# Minibinder variants against bacterial 6-carboxy-5,6,7,8-tetrahydropterin synthase

The target is bacterial 6-carboxy-5,6,7,8-tetrahydropterin synthase: MTVIHDATNTGGQIVRVTATYSFEAAHFLPKVPEGHKCRRLHGHNYRVDVTVAGGLDARGFVLDYAELDAVVQPIIDELDHRCLNDIPGLDNPTSEILALWLRDRIAKKAGAKPTIRVWETPRYLVEVA

The starting binder is: GKYKMKLTEEAMELAKRLFKESGDPEKQSVMLPYTGKEIPGAEFQVIIYNEDEDSAFVVLSDKNNKVYGIFRAFADEEVEVLQ

All structures and binding effects described here are computed predictions rather than measurements.

## The binder's first two strands and the loop leading into them

What does Q28T/S29V do where the binder enters its first strand?

Predicted affinity is much lower than for the starting design, which remains the baseline. The binder's Gln28 hydrogen-bonds to target His44 and rests against Thr121, whereas Thr28 bonds to target Asn45 instead. Binder Val29 still touches target Gly43 but lacks the hydroxyl with which Ser29 can bond to that backbone. Either edit could be responsible.

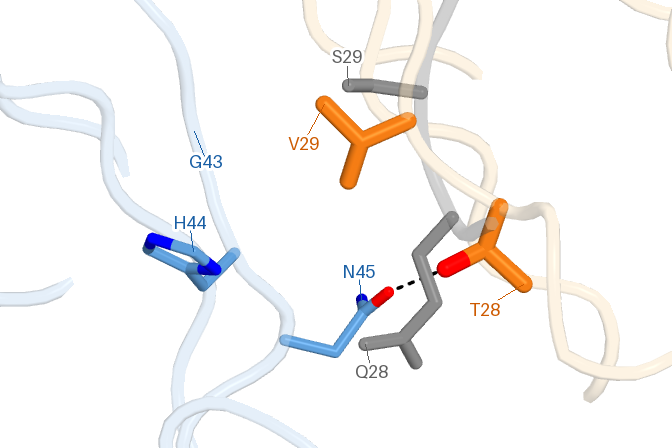
Q28T/S29V near target Gly43, His44 and Asn45, with the old binder laid onto the new pose, old side chains gray, new ones orange and target residues blue. In every panel, a dashed line is a polar contact in that particular model; the discussion ignores those that don't recur across predictions.

How does Y49S/I70Q, on the second and fourth strands, compare?

It is predicted to be neutral and is not kept. Binder Tyr49 only grazes target Asn45, while Ser49 hydrogen-bonds to target Glu24. Binder Ile70 lies against target Arg82, which Gln70 merely brushes. Gains and losses elsewhere may cancel, including a new salt bridge to target Lys37 and a lost bond to His44.

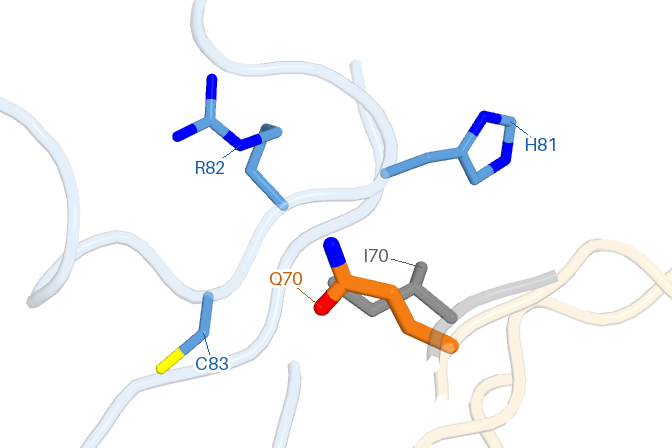
I70Q beside target His81, Arg82 and Cys83.

What about Q28D alone?

Predicted affinity is about the same, and the baseline stands. The shorter Asp28 stays against target His44 and bonds to the Asn45 backbone, giving up glutamine's His44 hydrogen bond and Thr121 contact. Those interactions seem replaceable, which casts some suspicion on S29V in the first mutant.

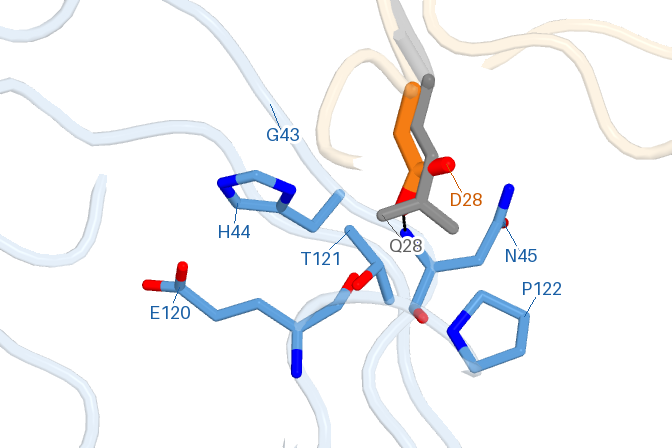
Q28D among target residues including His44, Asn45 and Thr121.

## The face of the binder's sheet and the Asn65 loop

How does F57E/N65I, in the third strand and the following loop, fare?

This mutant is far less likely to bind, by the model, and is dropped. In the baseline, binder Phe57 covers target Glu24, Ala25, His81 and Arg82, and binder Asn65 bonds to the target backbone at Arg39 and Leu41. The mutant cannot be placed reliably, so its contacts are unknown. Plausibly, glutamate is repelled by target Glu24, and isoleucine cannot replace asparagine's hydrogen bonds.

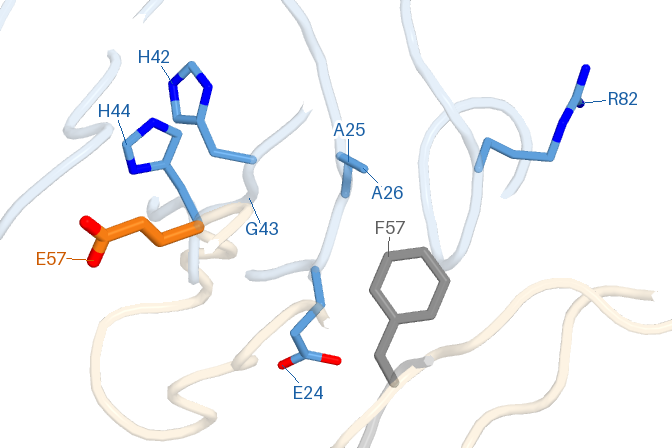
F57E laid onto the earlier design's pose, near target Glu24, Ala25 and Arg82.

What follows from I48S/N50S in the second strand?

The pair is predicted to destabilize the complex severely and is discarded. Binder Ile48 fits against target Glu24 and Gly43, and binder Asn50 hydrogen-bonds to that glutamate. Ser48 takes over the bond but loses the packing, and Ser50 makes no lasting contact. Binder Ser29 also lets go of target Gly43, and new interactions with target Arg40 and Leu41 apparently do not compensate.

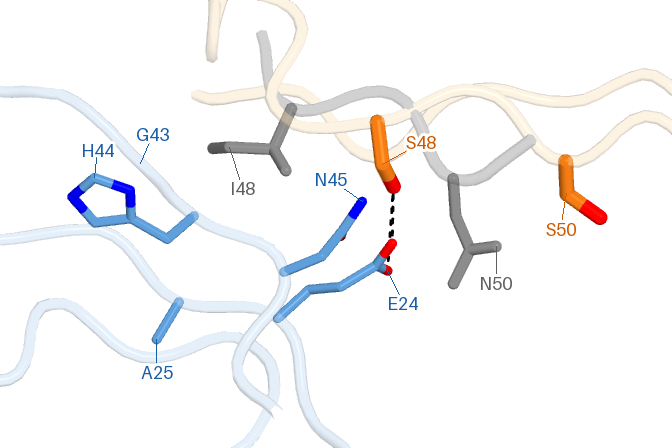
I48S/N50S near target Glu24, Gly43 and Asn45.

Do the two histidines of N65H/R72H make a difference?

Predicted affinity is lower, so neither is kept. Binder His65 retains asparagine's contact with target Phe28 and its bond to the Arg39 backbone, but loses the packing against Arg40 and Leu41 and the Leu41 bond. On the binder's fourth strand, His72 meets target His81 as Arg72 does. Position 65 is thus the likelier cause, though it is not tested alone.

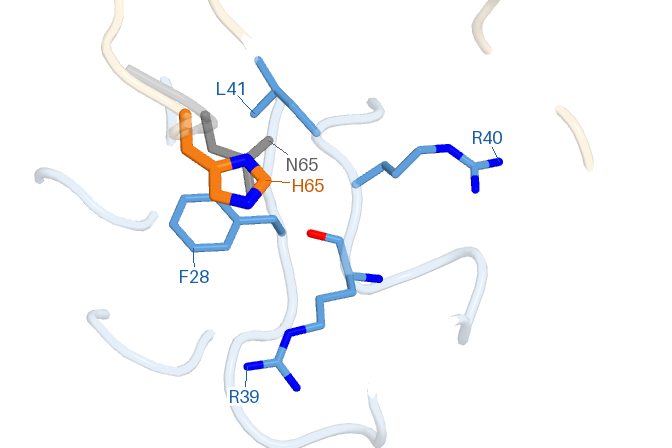
N65H beside target Phe28, Arg39, Arg40 and Leu41.

Where does S61V/R72Y, on the third and fourth strands, leave the design?

Predicted affinity is essentially unchanged, as is the baseline. Binder Val61 settles against target Leu41, which Ser61 hardly reaches, and Tyr72 preserves arginine's contact with target His81. The added nonpolar contact brings no evident gain in this pairing.

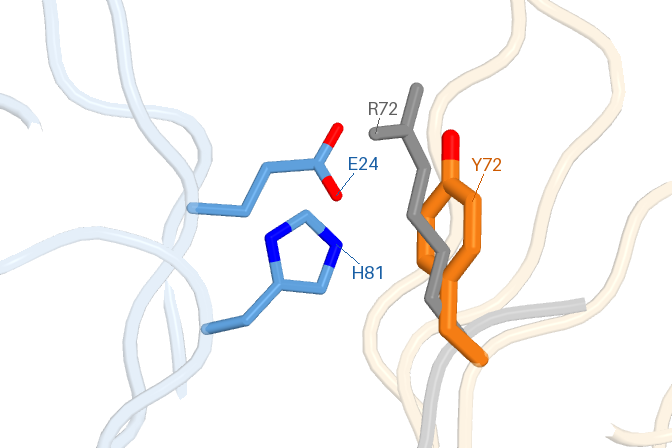
R72Y near target Glu24 and His81.

What happens with two glutamines, F57Q/R72Q?

The mutant is predicted to be neutral and is set aside. Of phenylalanine's target partners, binder Gln57 keeps only His81, while Gln72 holds arginine's contact with that histidine and adds a hydrogen bond. The aromatic ring appears dispensable, although new contacts with target Ala26 and Asn45 may mask a cost.

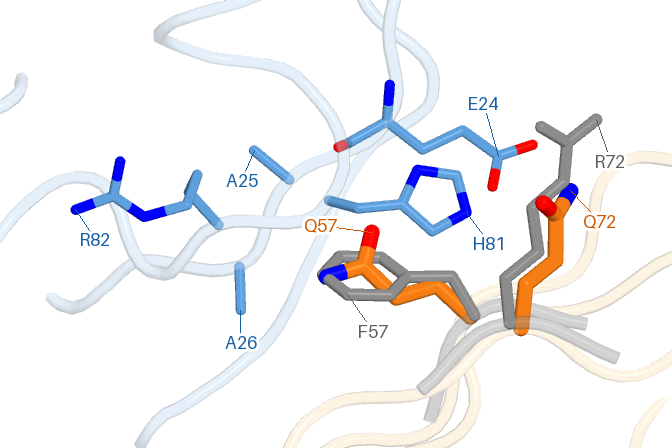
F57Q/R72Q facing target Glu24, Ala25, His81 and Arg82.

How does the complex respond to I48E?

The edit is predicted to be strongly deleterious, and Ile48 stays. The binder's isoleucine lies against target Glu24 and Gly43, but no dependable arrangement emerges for the glutamate mutant. A negative charge here would probably lose contact with water while facing another acid.

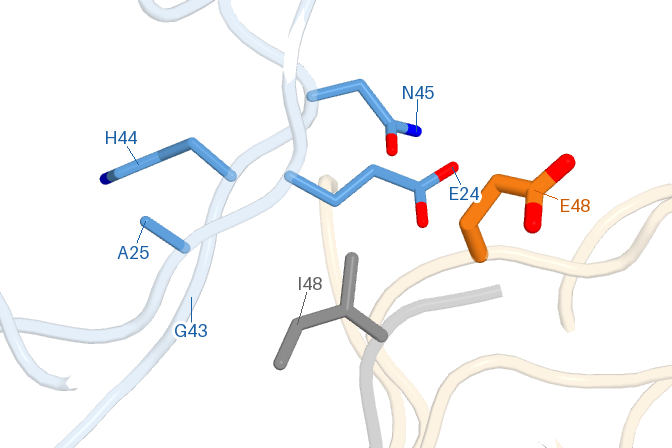
I48E near target Glu24, Gly43 and His44.

## The binder's acidic loops and central strands

What comes of E26D/R72K, which shortens two side chains and keeps their charges?

Predicted affinity is higher, and this mutant becomes the baseline. In the loop before the binder's first strand, Glu26 touches only target Thr121. Asp26 also hydrogen-bonds to it, rests against target Tyr124 and forms a salt bridge with Arg123, while binder Gln28 gains a bond to the target's Asn45 backbone. Lys72 keeps arginine's contact with target His81. The shorter acid seems better placed, but the two edits are not separated.

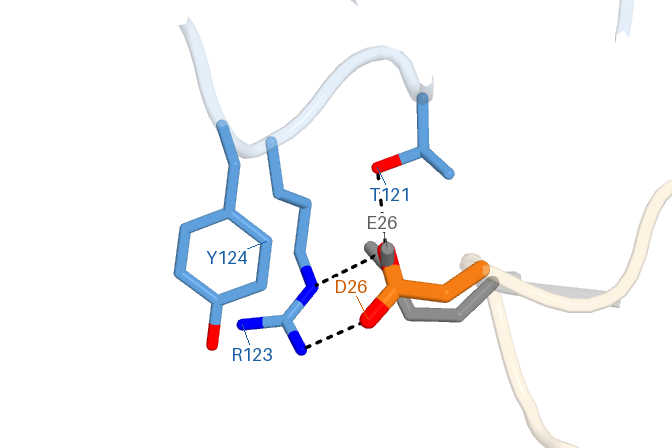
E26D beside target Thr121, Arg123 and Tyr124.

And lengthening an acid, with D52E?

It is predicted to be neutral and is not adopted. In the loop after the binder's second strand, neither aspartate nor glutamate holds a contact with the target, which probably explains the indifference.

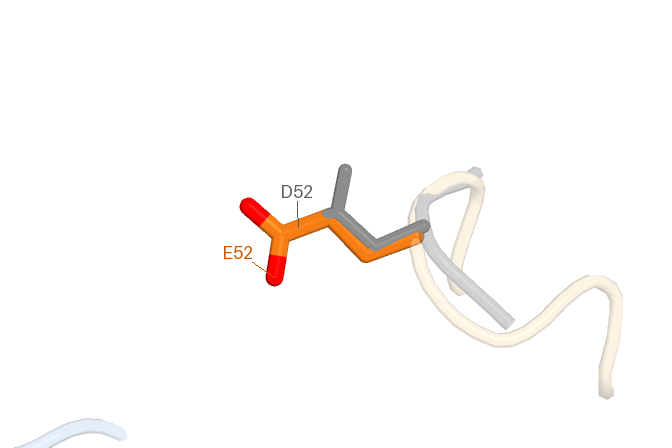
D52E, with no target residue close enough to draw.

What is the effect of I48T?

Predicted affinity is far lower, and the baseline keeps isoleucine. Binder Thr48 bonds to target Glu24 and touches Asn45, but leaves isoleucine's place against Gly43. Binder Ser29 loses that glycine too, and Gln28 loses its bond to target His44. Threonine is branched like isoleucine, so the resemblance to the Ser48 mutant suggests that nonpolar bulk is what seats this region.

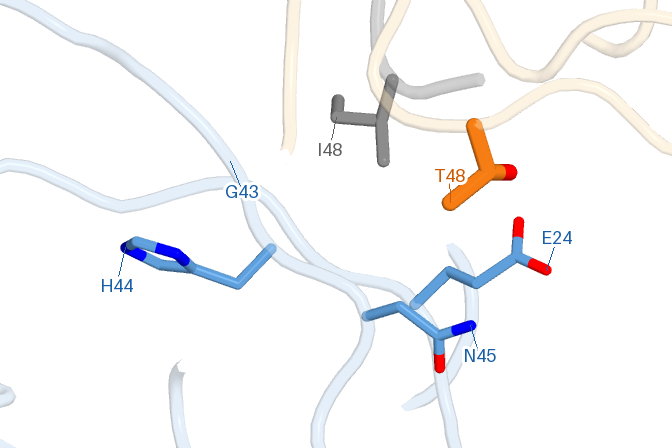
I48T among target Glu24, Gly43, His44 and Asn45.

Does Y49I, one residue along, matter?

Predicted affinity hardly moves, so Tyr49 stays. The binder's tyrosine skims target Asn45, and Ile49 bonds to it through its own backbone, an interaction that needs no particular side chain.

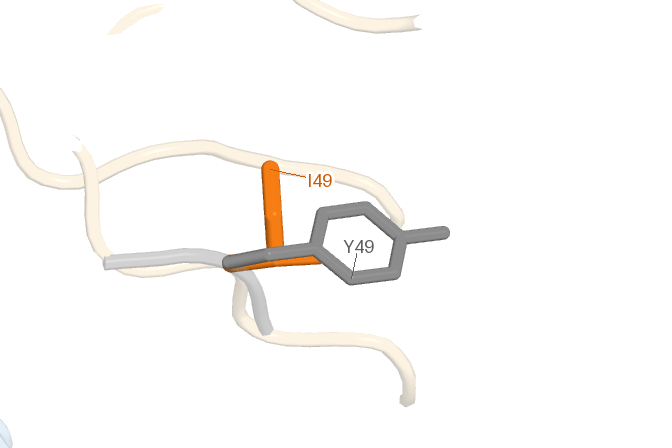
Y49I, with no target residue near enough to show.

How does P25Q/F57L turn out?

It is predicted to be neutral and is not carried forward. In the binder's loop, Gln25 leans on target Arg123 as proline does. Leu57 keeps phenylalanine's contacts with target Glu24 and His81 but loses Ala25 and Arg82, again suggesting that a smaller uncharged residue can serve.

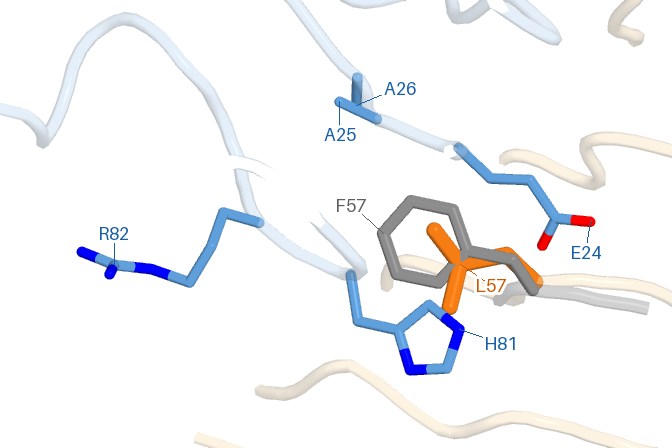
F57L near target Glu24, Ala25, His81 and Arg82.

## The binder's fourth strand and the periphery

What does a positive charge do in I70R?

It is predicted to stabilize the complex and joins the baseline. Like isoleucine, binder Arg70 lies against target Arg82, but it also hydrogen-bonds to the His81 backbone. Binder Lys72 gains a salt bridge with target Glu24. These gains apparently outweigh having like charges close together, with Arg70 near target Arg82 and binder Glu53 near target Glu24.

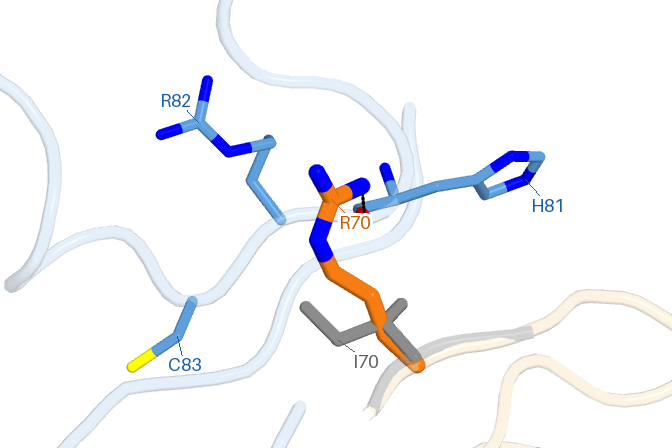
I70R beside target His81, Arg82 and Cys83.

What if the arginine sits elsewhere, as in Y49R/R70G?

The mutant is less likely to bind, by the model, and is dropped. Binder Arg49 makes the same backbone bond to target Asn45 as Tyr49 now does. Gly70 loses arginine's hold on target His81 and Arg82, and the salt bridge from binder Lys72 disappears. This points to position 70, without excluding a cost at 49.

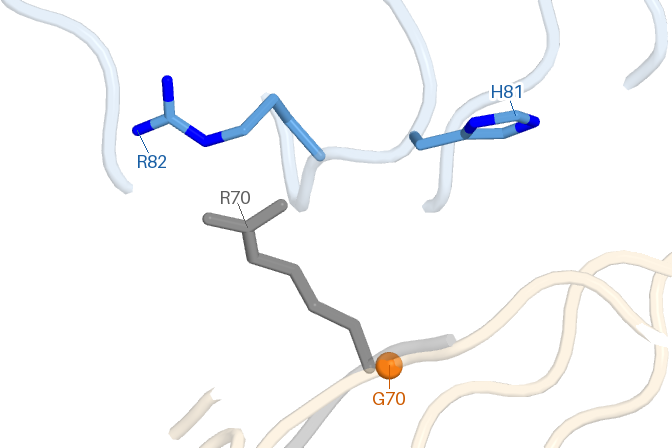
R70G near target His81 and Arg82.

What about F19I/F74K, in the binder's first helix and the loop after its fourth strand?

The pair is predicted to be beneficial and is kept. Neither position steadily touches the target before or after. Binder Met31 gains contact with target Leu41, and binder Ile48 with target Ala26, but the contacts do not explain how either edit helps.

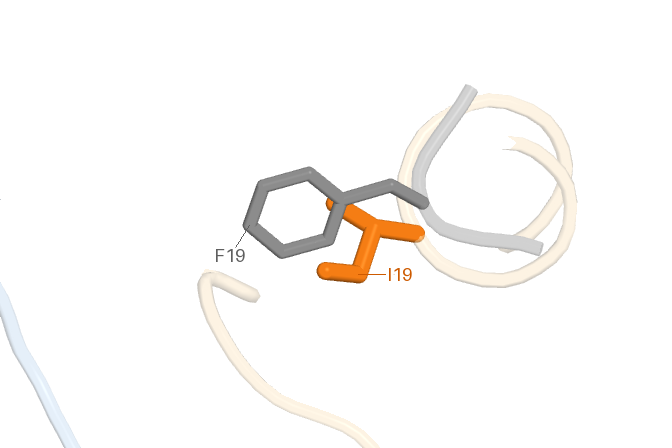
F19I, with no target residue close enough to draw.

## The interface as a whole

The best design carries F19I/E26D/I70R/R72K/F74K, and its predicted affinity is much higher than that of the start: GKYKMKLTEEAMELAKRLIKESGDPDKQSVMLPYTGKEIPGAEFQVIIYNEDEDSAFVVLSDKNNKVYGRFKAKADEEVEVLQ

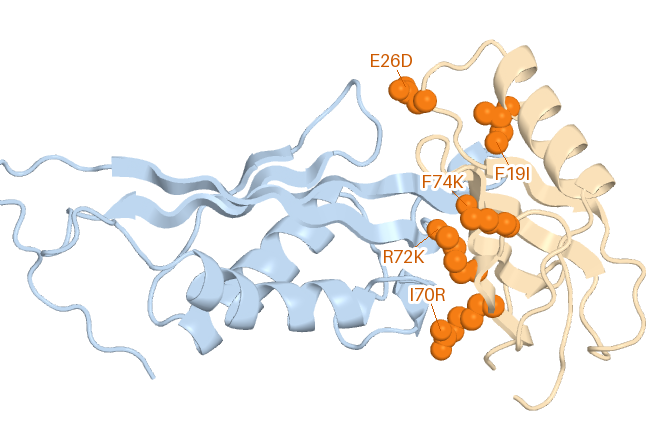
The final complex, with the target pale blue, the binder pale orange and side chains that differ from the start as orange spheres.

In this confidently modelled interface, the predictions favor a binder that sits closely along the target from Arg39 to Asn45. The clearest preference is for nonpolar bulk at binder position 48, where isoleucine covers target Gly43. Paired edits also suggest keeping the small polar Ser29 and Asn65, which bond to the target backbone. Binder Met31, Val46 and Val59 surround target Leu41, though they are never varied.

On the flanks, the predictions favor a short acid at binder position 26, facing target Thr121 and Arg123, together with lysine at 72 near target Glu24. At position 70 they favor arginine, a long hydrogen-bond donor that reaches the target's His81 backbone. Binder positions 49 and 52 appear permissive, 28 accepts aspartate, and 57 tolerates leucine or glutamine in the pairs tried.

The predictions argue against small polar or acidic residues at binder position 48 and, less certainly, against an acid at 57 or side chains that give up the bonds to the target backbone from positions 29, 65 and 70.